# Mutating an antibody Fv against ribosomal protein uL22

The target was bacterial large ribosomal subunit protein uL22.

Target sequence: METVSKAIIKYVRISPRKARLVADMVRGMEVFTAVQILRNTNKKGARIVEKAILSAAANARNKESNLDVDNLIISKIFVDVGPTKVWKRFRAGTMGRVFRFRRHHAHLSVFLSKT

Starting Fv, with heavy (HC) and light (LC) chains each numbered sequentially: VH: QVQLVQSGAEVKKPGSSVKVSCKASGGSINNYGISWVRQAPGQGLEWMGWILPILDLENYAQKFQGRVIITADESSNTAYMELNSLKSEDTAVYYCAKMGPVVKFSDDDDDNDALDIWGQGTMVTVSS VL: DIVLTQTPLSLPVSLGDQASISCRSSQSVLDSDGDNSLHWYLQKPGQSPKLLIYKASNRYSGVPDRFSGSGSGTDFTLKISRVEAEDLGVYFCSQLDDDDEYTFGAGTKLELK

In silico complex, binder last:
């Protein structure tokens, strides 16, 4: 398979385990099929995975304007734990949901390939 | 390259609200965050909040919590900042600015939180 | 909250001079990757701010090599090796703190003597 594009979504606010469950549902599928499944899946992670796939498909179209992105294959999809800011020992508390988001980062990676 | 074009200048009365638009081109607004920063005449830069549209996530400066609402519309590729209960000290130029990418397309893409692309600014004048 | 202190607040120069602007953070801006989350902007009169330096020392695209940034942790410096007329304006440092709020320094005005 020839990889055409990828997308990495940073700062995903969902547990890596829950994100991986959704990623596993769509690995190896065509983009069209995967998006249809995700749109009918009532899980927070499904929306994020759907948006990641659509971002990678848009990237593929930018690279090859005549490419039928709906027929591309989700050849790789995985979740990693990403880096976080160094904590400052004299600061008290957190005031924003992004503070928690950055502390428990997950990165979702999606690769699209031609058959 | 991403470009940000803001709505035009506004004159408002105290107690009213303003909604400034920030239309992006050259890329999907879902790929990055949008920060809003204001500058009162002769003053420095004051951060108001940001939005990460792909994650449905917002954060607001404590000073503006409860008065500011930042939204994004994917279909129009536009971010909005609404400031309520306007006072004369809210007279300022309001900027939208792109945060570094939330979506990376290469392992080598820079991962930073700098405000790299700024809109032209929107003057909001609050006078009685 | 993190405070960014810029010095000097005003820096009169002659064209061709070297200029040096300081930004000090009340807390370290070093992240777990070893990157300093501190950035420099120039705002020319009547214009939007423009990014010059990100992550303390990286020049943004299109920024002349006469601009350089240095420092780590809490103490940061922006240097201009030979000031040109187009470099005049107000310089701001910024960072994103642990509460995910941006903080700006008060600015340093680079102006002709």
């Amino acid at each position: 398979m020839e990889t055409v594009s990828k997308a990495i979504i940073k700062y995903v606010r969902i547990s890596p385990r829950k994100a991986r469950l959704v990623a596993d549902m769509v690995r190896g599928m065509e983009v069209f099929t995967a998006v249809q499944i995700l749109r009918n899946t009532n899980k927070k992670g499904a929306r994020i995975v759907e948006k990641a796939i659509l971002s990678a498909a848009a990237n593929a179209r930018n690279k090859e304007s005549n490419l039928d992105v709906d027929n591309l294959i989700i050849s790789k999809i995985f979740v990693d734990v990403g880096p976080t800011k160094v904590w400052k020992r004299f600061r008290a508390g957190t005031m924003g949901r992004v503070f928690r988001f950055r502390r428990h980062h997950a990165h979702l990676s999606v690769f699209l390939s031609k058959t | 390259q991403v470009q940000l074009v803001q709505s035009g200048a506004e004159v408002k009365k105290p107690g009213s609200s303003v909604k400034v638009s920030c239309k992006a081109s050259g890329g999907s607004i879902n790929n990055y965050g949008i920060s809003w920063v204001r500058q009162a005449p002769g003053q420095g830069l004051e951060w108001m909040g940001w939005i990460l549209p792909i994650l449905d996530l917002e954060n607001y400066a404590q000073k503006f919590q409860g008065r500011v609402i930042i939204t994004a519309d994917e279909s129009s590729n536009t971010a909005y900042m609404e400031l309520n209960s306007l006072k004369s000290e809210d007279t300022a130029v309001y900027y939208c600015a792109k945060m570094g990418p939330v979506v990376k397309f290469s392992d080598d893409d820079d991962d930073n939180d700098a405000l790299d692309i700024w809109g032209q600014g929107t003057m909001v004048t609050v006078s009685s | 909250d993190i405070v960014l202190t810029q010095t000097p607040l005003s820096l009169p120069v002659s064209l061709g001079d070297q200029a040096s602007i300081s930004c000090r953070s009340s807390q370290s801006v070093l992240d777990s990757d070893g990157d300093n989350s501190l950035h420099w902007y120039l705002q020319k009169p009547g214009q939007s701010p423009k990014l010059l330096i990100y992550k303390a020392s990286n020049r943004y695209s299109g920024v002349p090599d006469r601009f350089s940034g240095s420092g780590s942790g809490t103490d940061f410096t922006l240097k201009i090796s030979r000031v040109e007329a187009e470099d005049l304006g107000v310089y701001f440092c910024s960072q994103l703190d642990d509460d995910d709020e941006y903080t700006f320094g008060a600015g340093t005005k680079l102006e002709l003597k």

All structures and binding effects were model predictions, and experiments might show otherwise.

## Mutant 1: HC V103N

HC V103N made the modelled interface deteriorate relative to the starting design. In CDR-H3, HC Val103 had rested against target Ile9, whereas the mutant could not be placed reliably on the target. A polar amide probably made a poor partner for this hydrophobic strand residue.

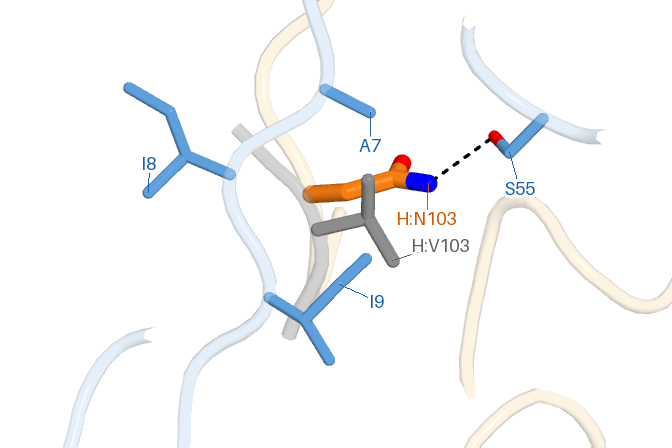
HC V103N, with the old side chain gray, the new one orange, and target Ala7, Ile8, Ile9 and Ser55 blue. In every panel, a dashed line is a polar contact in that particular model; only those that persist from model to model count as bonds in the text.

## Mutant 2: HC D107A, HC D111N, LC L30W

With these mutations the modelled interface deteriorated, and the binding mode became uncertain. HC Asp107 and Asp111 had formed salt bridges with target Lys6 and Lys10, respectively, while LC Leu30 had no stable contact. Removing both CDR-H3 charges was a plausible cause, although the bulky tryptophan could also have contributed.

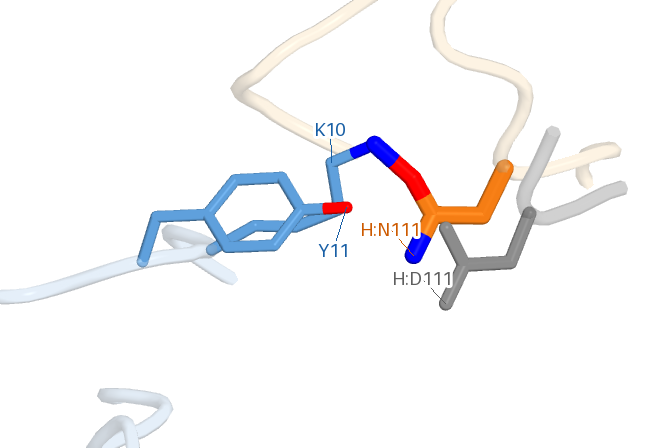
HC D111N beside target Lys10 and Tyr11.

## Mutant 3: HC P101Y, HC F105L, LC S32N, LC D97Y

The modelled interface deteriorated, leaving no dependable pose. HC Phe105 had lain against target Ala7, Ser55 and Asn59, a patch that leucine may have covered less well. HC Pro101 and LC Ser32 had hydrogen-bonded to target Lys10 and Thr84, and LC Asp97 had grazed target Lys85, so no single mutation could be blamed.

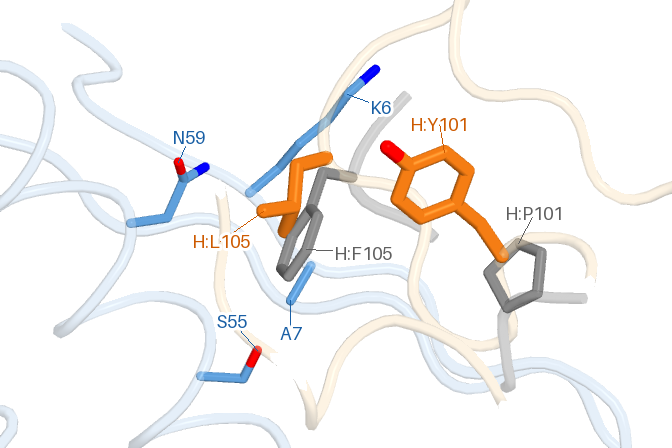
HC F105L and P101Y with target Lys6, Ala7, Ser55 and Asn59.

## Mutant 4: LC D33N

LC D33N improved the modelled interface, and this mutant became the running best. The CDR-L1 residue sat against target Pro83 both before and after, but a neutral amide may have suited that nonpolar ring better than a charge. The pose also shifted, bringing HC Leu52 and Val102 onto target Tyr11 and HC Leu55 onto target Ile9, so part of the benefit may have arisen far from the mutation.

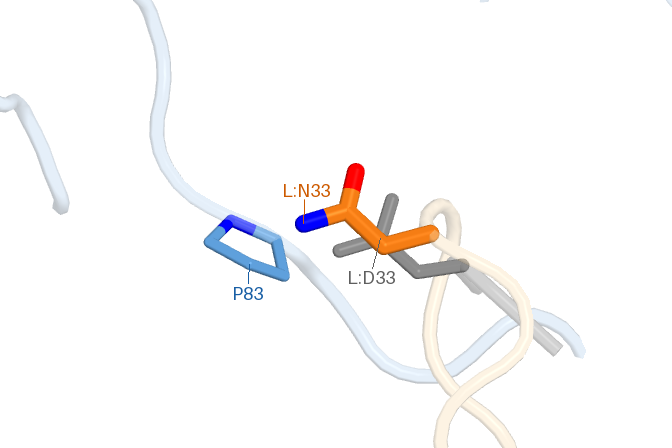
LC D33N beside target Pro83.

## Mutant 5: HC F105D

Under HC F105D the modelled interface deteriorated sharply. The CDR-H3 phenylalanine had spanned target Ala7, on a strand, and Ser55 and Asn59, on a helix; with aspartate, no credible pose emerged. A short carboxylate offers little packing surface and is costly to bury, which probably explained the loss.

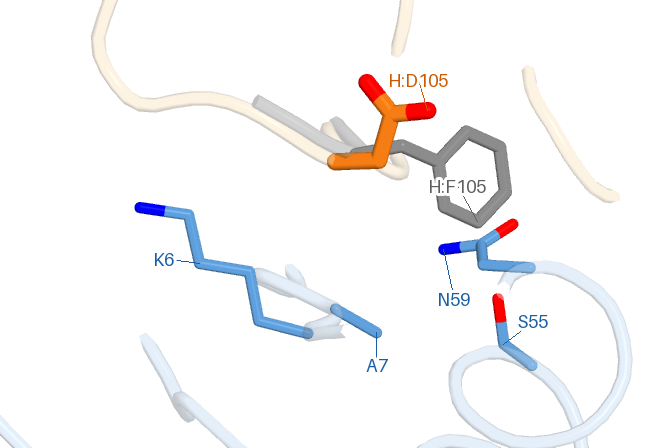
HC F105D with target Lys6, Ala7, Ser55 and Asn59.

## Mutant 6: HC I54T, HC V102H, HC D107Y

This combination caused a large deterioration of the modelled interface, and its placement was uncertain. HC Ile54 had contacted target Lys51, and HC Val102 had paired with the backbone of target Lys10 while touching Tyr11. More polar replacements may have spoiled that packing, and tyrosine could not keep the salt bridge from HC Asp107 to target Lys6.

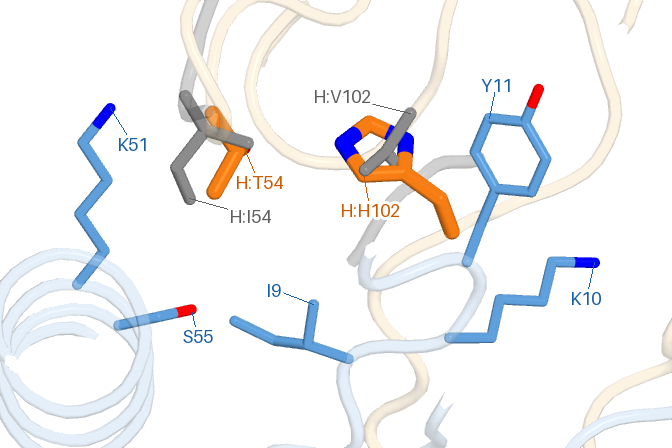
HC V102H and I54T with target Ile9, Lys10, Tyr11 and Lys51.

## Mutant 7: HC P101I, LC L30I, LC S37T

Here the modelled interface deteriorated, with no reliable pose to inspect. HC Pro101 and LC Leu30 had used their backbones to hydrogen-bond to target Lys10 and Val86, while LC Ser37 had only brushed target Lys85. All the replacements were beta-branched and might have altered the loop shapes behind those bonds.

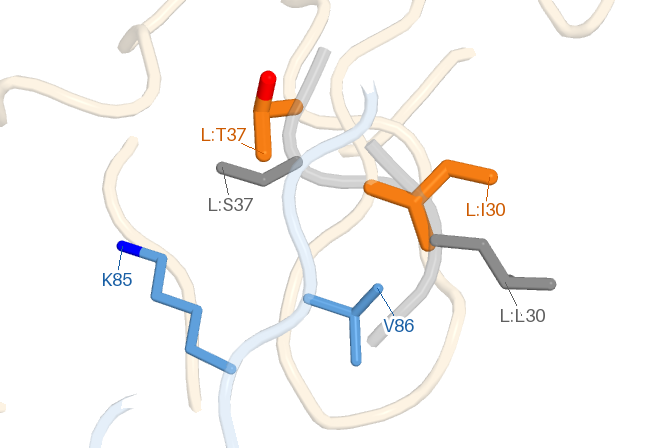
LC L30I and S37T near target Lys85 and Val86.

## Mutant 8: HC F105I, LC S28I, LC L96N, LC D99E

The modelled interface deteriorated severely, and the pose was unresolved. Losing the HC Phe105 ring was a likely contributor, given mutant 5. Glutamate might also have disturbed the salt bridge from LC Asp99 to target Arg103. LC Leu96 had bonded to target Lys85 through its backbone, and LC Ser28 had scarcely reached that lysine.

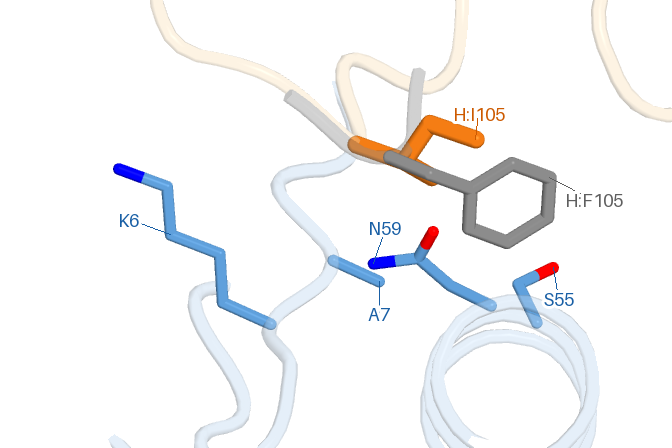
HC F105I with target Lys6, Ala7, Ser55 and Asn59.

## Mutant 9: HC D56E, HC V103E, HC D111Y

A steep deterioration of the modelled interface followed, without a trustworthy pose. HC V103E put a charge where valine had met target Ile9, and HC D111Y removed the acid paired with target Lys10. Either seemed more disruptive than lengthening HC Asp56, the salt-bridge partner of target Lys51, but their effects were not separated.

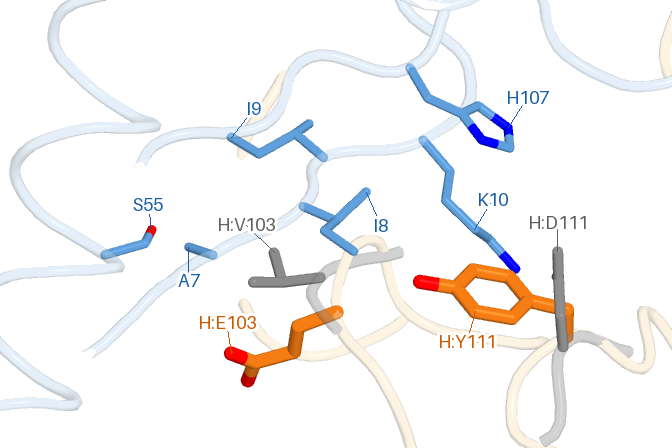
HC D111Y and V103E, laid onto the earlier pose, with target Ile8, Ile9 and Lys10.

## Mutant 10: HC I54Q, HC V102T, LC S32T, LC D98S

These mutations made the modelled interface deteriorate greatly, and no clear binding mode remained. As in mutant 6, polar residues replaced HC Ile54 and Val102, perhaps weakening packing on target Lys51 and Tyr11. Hydrogen bonds from LC Ser32 and Asp98 to the target backbone at Thr84 and Lys85 may also have suffered.

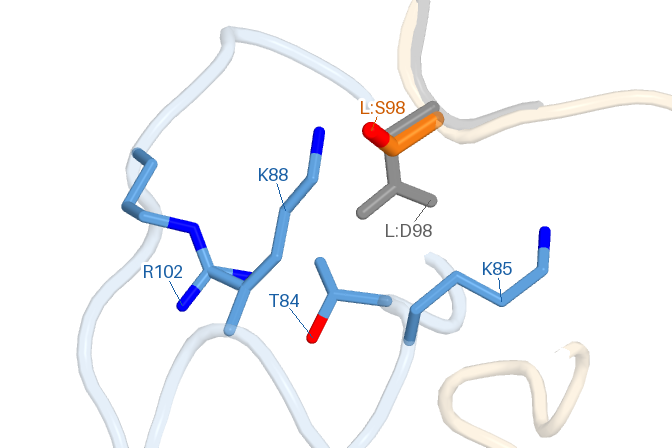
LC D98S, overlaid on the earlier pose, with target Thr84, Lys85, Lys88 and Arg102.

## Mutant 11: HC W50R, HC I54W, HC V103W, LC S28I

The modelled interface deteriorated heavily, and the Fv could not be positioned with confidence. Tryptophans may have been too large where HC Ile54 and Val103 had met target Lys51 and Ile9. HC W50R also introduced a positive charge near target Arg13, whereas LC S28I altered only a marginal contact.

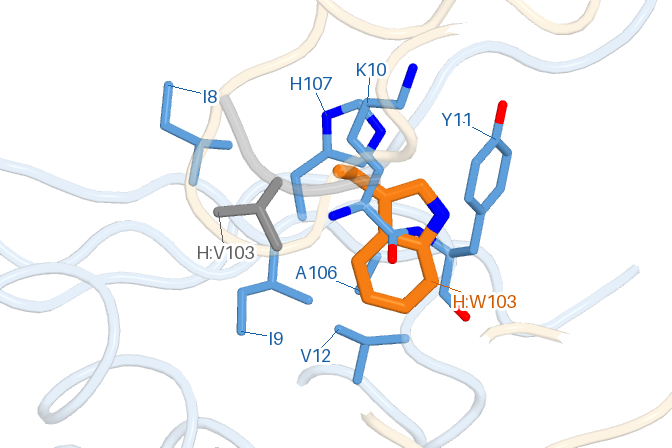
HC V103W, superposed on the earlier pose, with target Ile8, Ile9, Lys10 and Tyr11.

## Mutant 12: HC L57Q, HC K104L, LC D99S, LC D100E

Together these mutations improved the modelled interface greatly, and all entered the running best. In CDR-H2, HC Leu57 had hardly touched target Tyr11 and Arg13; glutamine hydrogen-bonded to both backbones and lay against Arg13. HC Leu104 kept the backbone pairing with target Ile8 and, although it lost contact with target Lys10, removed a potentially repulsive charge.

LC Glu100 retained the salt bridge to target Arg13, while LC Ser99 gave up the one to target Arg103. HC Glu58 and Phe105 gained backbone hydrogen bonds to target Arg13 and Asn59. The glutamine offered an attractive explanation, but it was not tested alone.

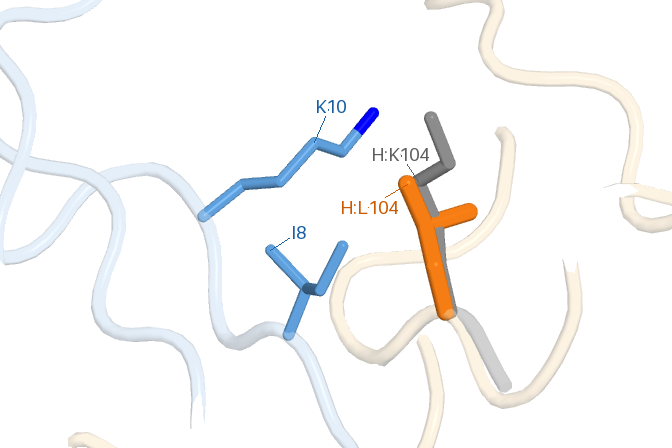
HC K104L beside target Ile8 and Lys10.

## Mutant 13: LC L96F

LC L96F left the modelled interface essentially unchanged, so the running best stood. This CDR-L3 position kept its backbone hydrogen bond to target Lys85, the new ring reached target Tyr11, and HC Leu104 settled against target Lys10. The added contacts brought no clear benefit.

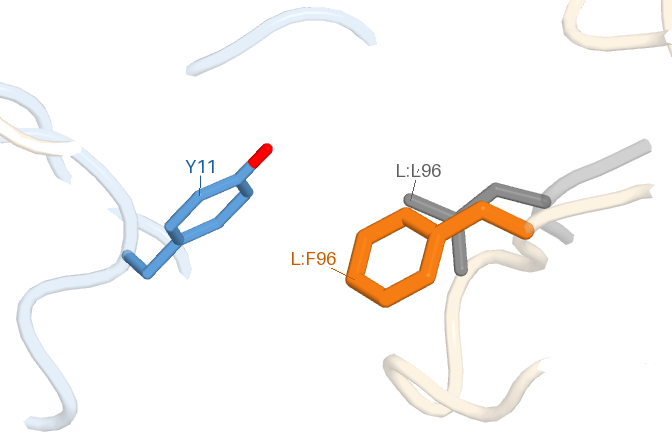
LC L96F beside target Tyr11.

## Mutant 14: HC L52F, HC D111Q, LC N33L

With this set, the modelled interface deteriorated sharply and lacked a dependable pose. Neutral glutamine could not preserve the salt bridge from HC Asp111 to target Lys10. Enlarging HC Leu52 against target Tyr11, or removing the LC Asn33 amide beside target Pro83, may have added to the cost.

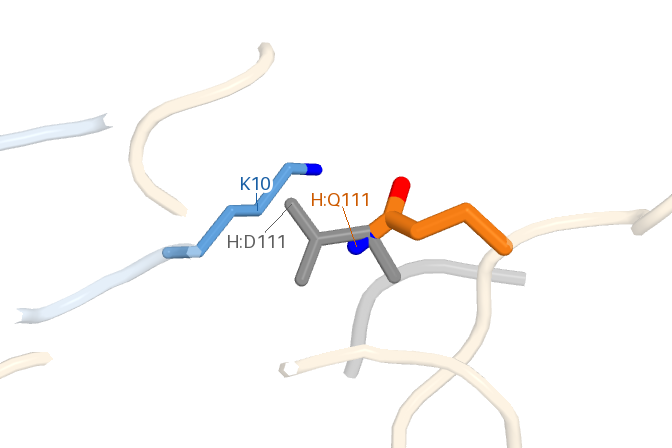
HC D111Q beside target Lys10.

## Mutant 15: HC Q57L, HC L104K, LC L96R, LC E100D

Three reversions combined with LC L96R made the modelled interface deteriorate greatly. HC Leu57 lost the hydrogen bonds to target Tyr11 and Arg13, the acid at LC position 100 switched from target Arg13 to Lys85, and LC Arg96 found no stable partner. The pose shifted, and HC Leu52 and Leu55 lost packing. Adding lysine and arginine against this basic surface plausibly contributed.

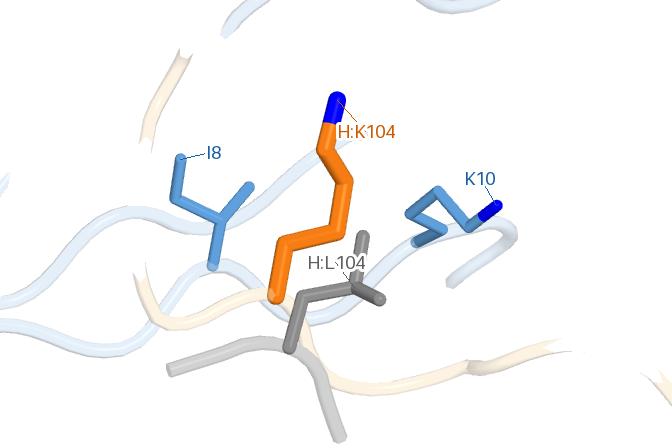
HC L104K beside target Ile8 and Lys10.

## Mutant 16: HC N112H, LC L96F, LC S99D

The modelled interface improved, and these mutations were kept. LC Asp99 restored the salt bridge to target Arg103, and LC Phe96 reached target Tyr11, while HC His112, like the asparagine, merely skimmed target Lys10. HC Leu104, LC Leu30 and LC Glu100 gained packing on target Lys10, Val86 and Tyr11, respectively. Since LC L96F alone had changed little, the recovered charge pair was a plausible source, though the mutations may have cooperated.

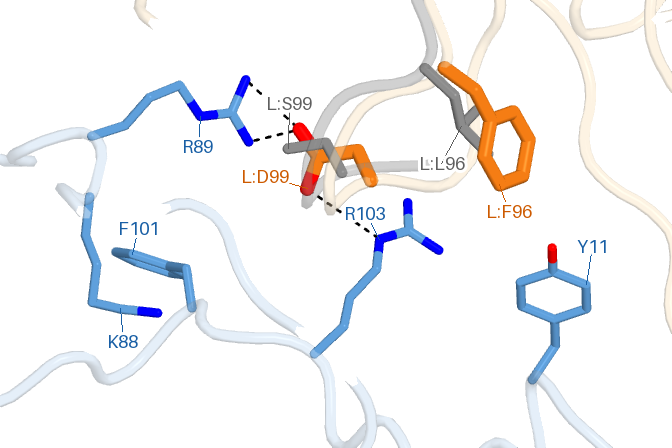
LC L96F and S99D with target Tyr11, Lys88, Phe101 and Arg103.

## The final design and the target's preferences

Mutant 16 was the overall best, with a modelled interface greatly improved over the start. It carried HC L57Q, K104L and N112H, and LC D33N, L96F and D100E.

Final sequence: VH: QVQLVQSGAEVKKPGSSVKVSCKASGGSINNYGISWVRQAPGQGLEWMGWILPILDQENYAQKFQGRVIITADESSNTAYMELNSLKSEDTAVYYCAKMGPVVLFSDDDDDHDALDIWGQGTMVTVSS VL: DIVLTQTPLSLPVSLGDQASISCRSSQSVLDSNGDNSLHWYLQKPGQSPKLLIYKASNRYSGVPDRFSGSGSGTDFTLKISRVEAEDLGVYFCSQFDDDEEYTFGAGTKLELK

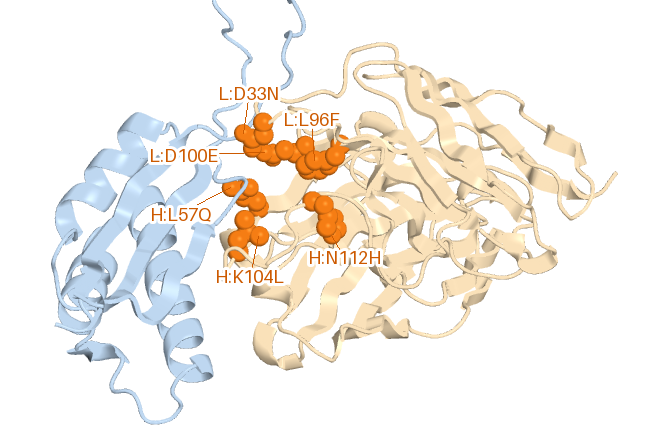
The final complex, with the target pale blue, the binder pale orange and side chains differing from the start as orange spheres.

The predictions favored backbone pairing at two sites: HC Val102 and Leu104 with target Lys10 and Ile8, and LC Leu30 and Ser32 with target Val86 and Thr84. They favored an aromatic HC Phe105 over target Ala7, Ser55 and Asn59, and aliphatic residues at HC positions 52, 54, 55, 102 and 103 around target Ile9 and Tyr11. Neutral amides suited LC position 33 beside target Pro83 and, apparently, HC position 57 along the backbone of target Tyr11 and Arg13.

The preferred design also met the target's basic residues with acids: HC Asp107 and Asp111 for target Lys6 and Lys10, and LC Asp98, Asp99 and Glu100 for target Lys85, Arg103 and Arg13.

The clearest predicted changes to avoid were a polar replacement for HC Val103 and an acid in place of HC Phe105. Combined mutations argued, less directly, against removing the CDR-H3 acids, enlarging the heavy chain's aliphatic contacts or adding positive charge.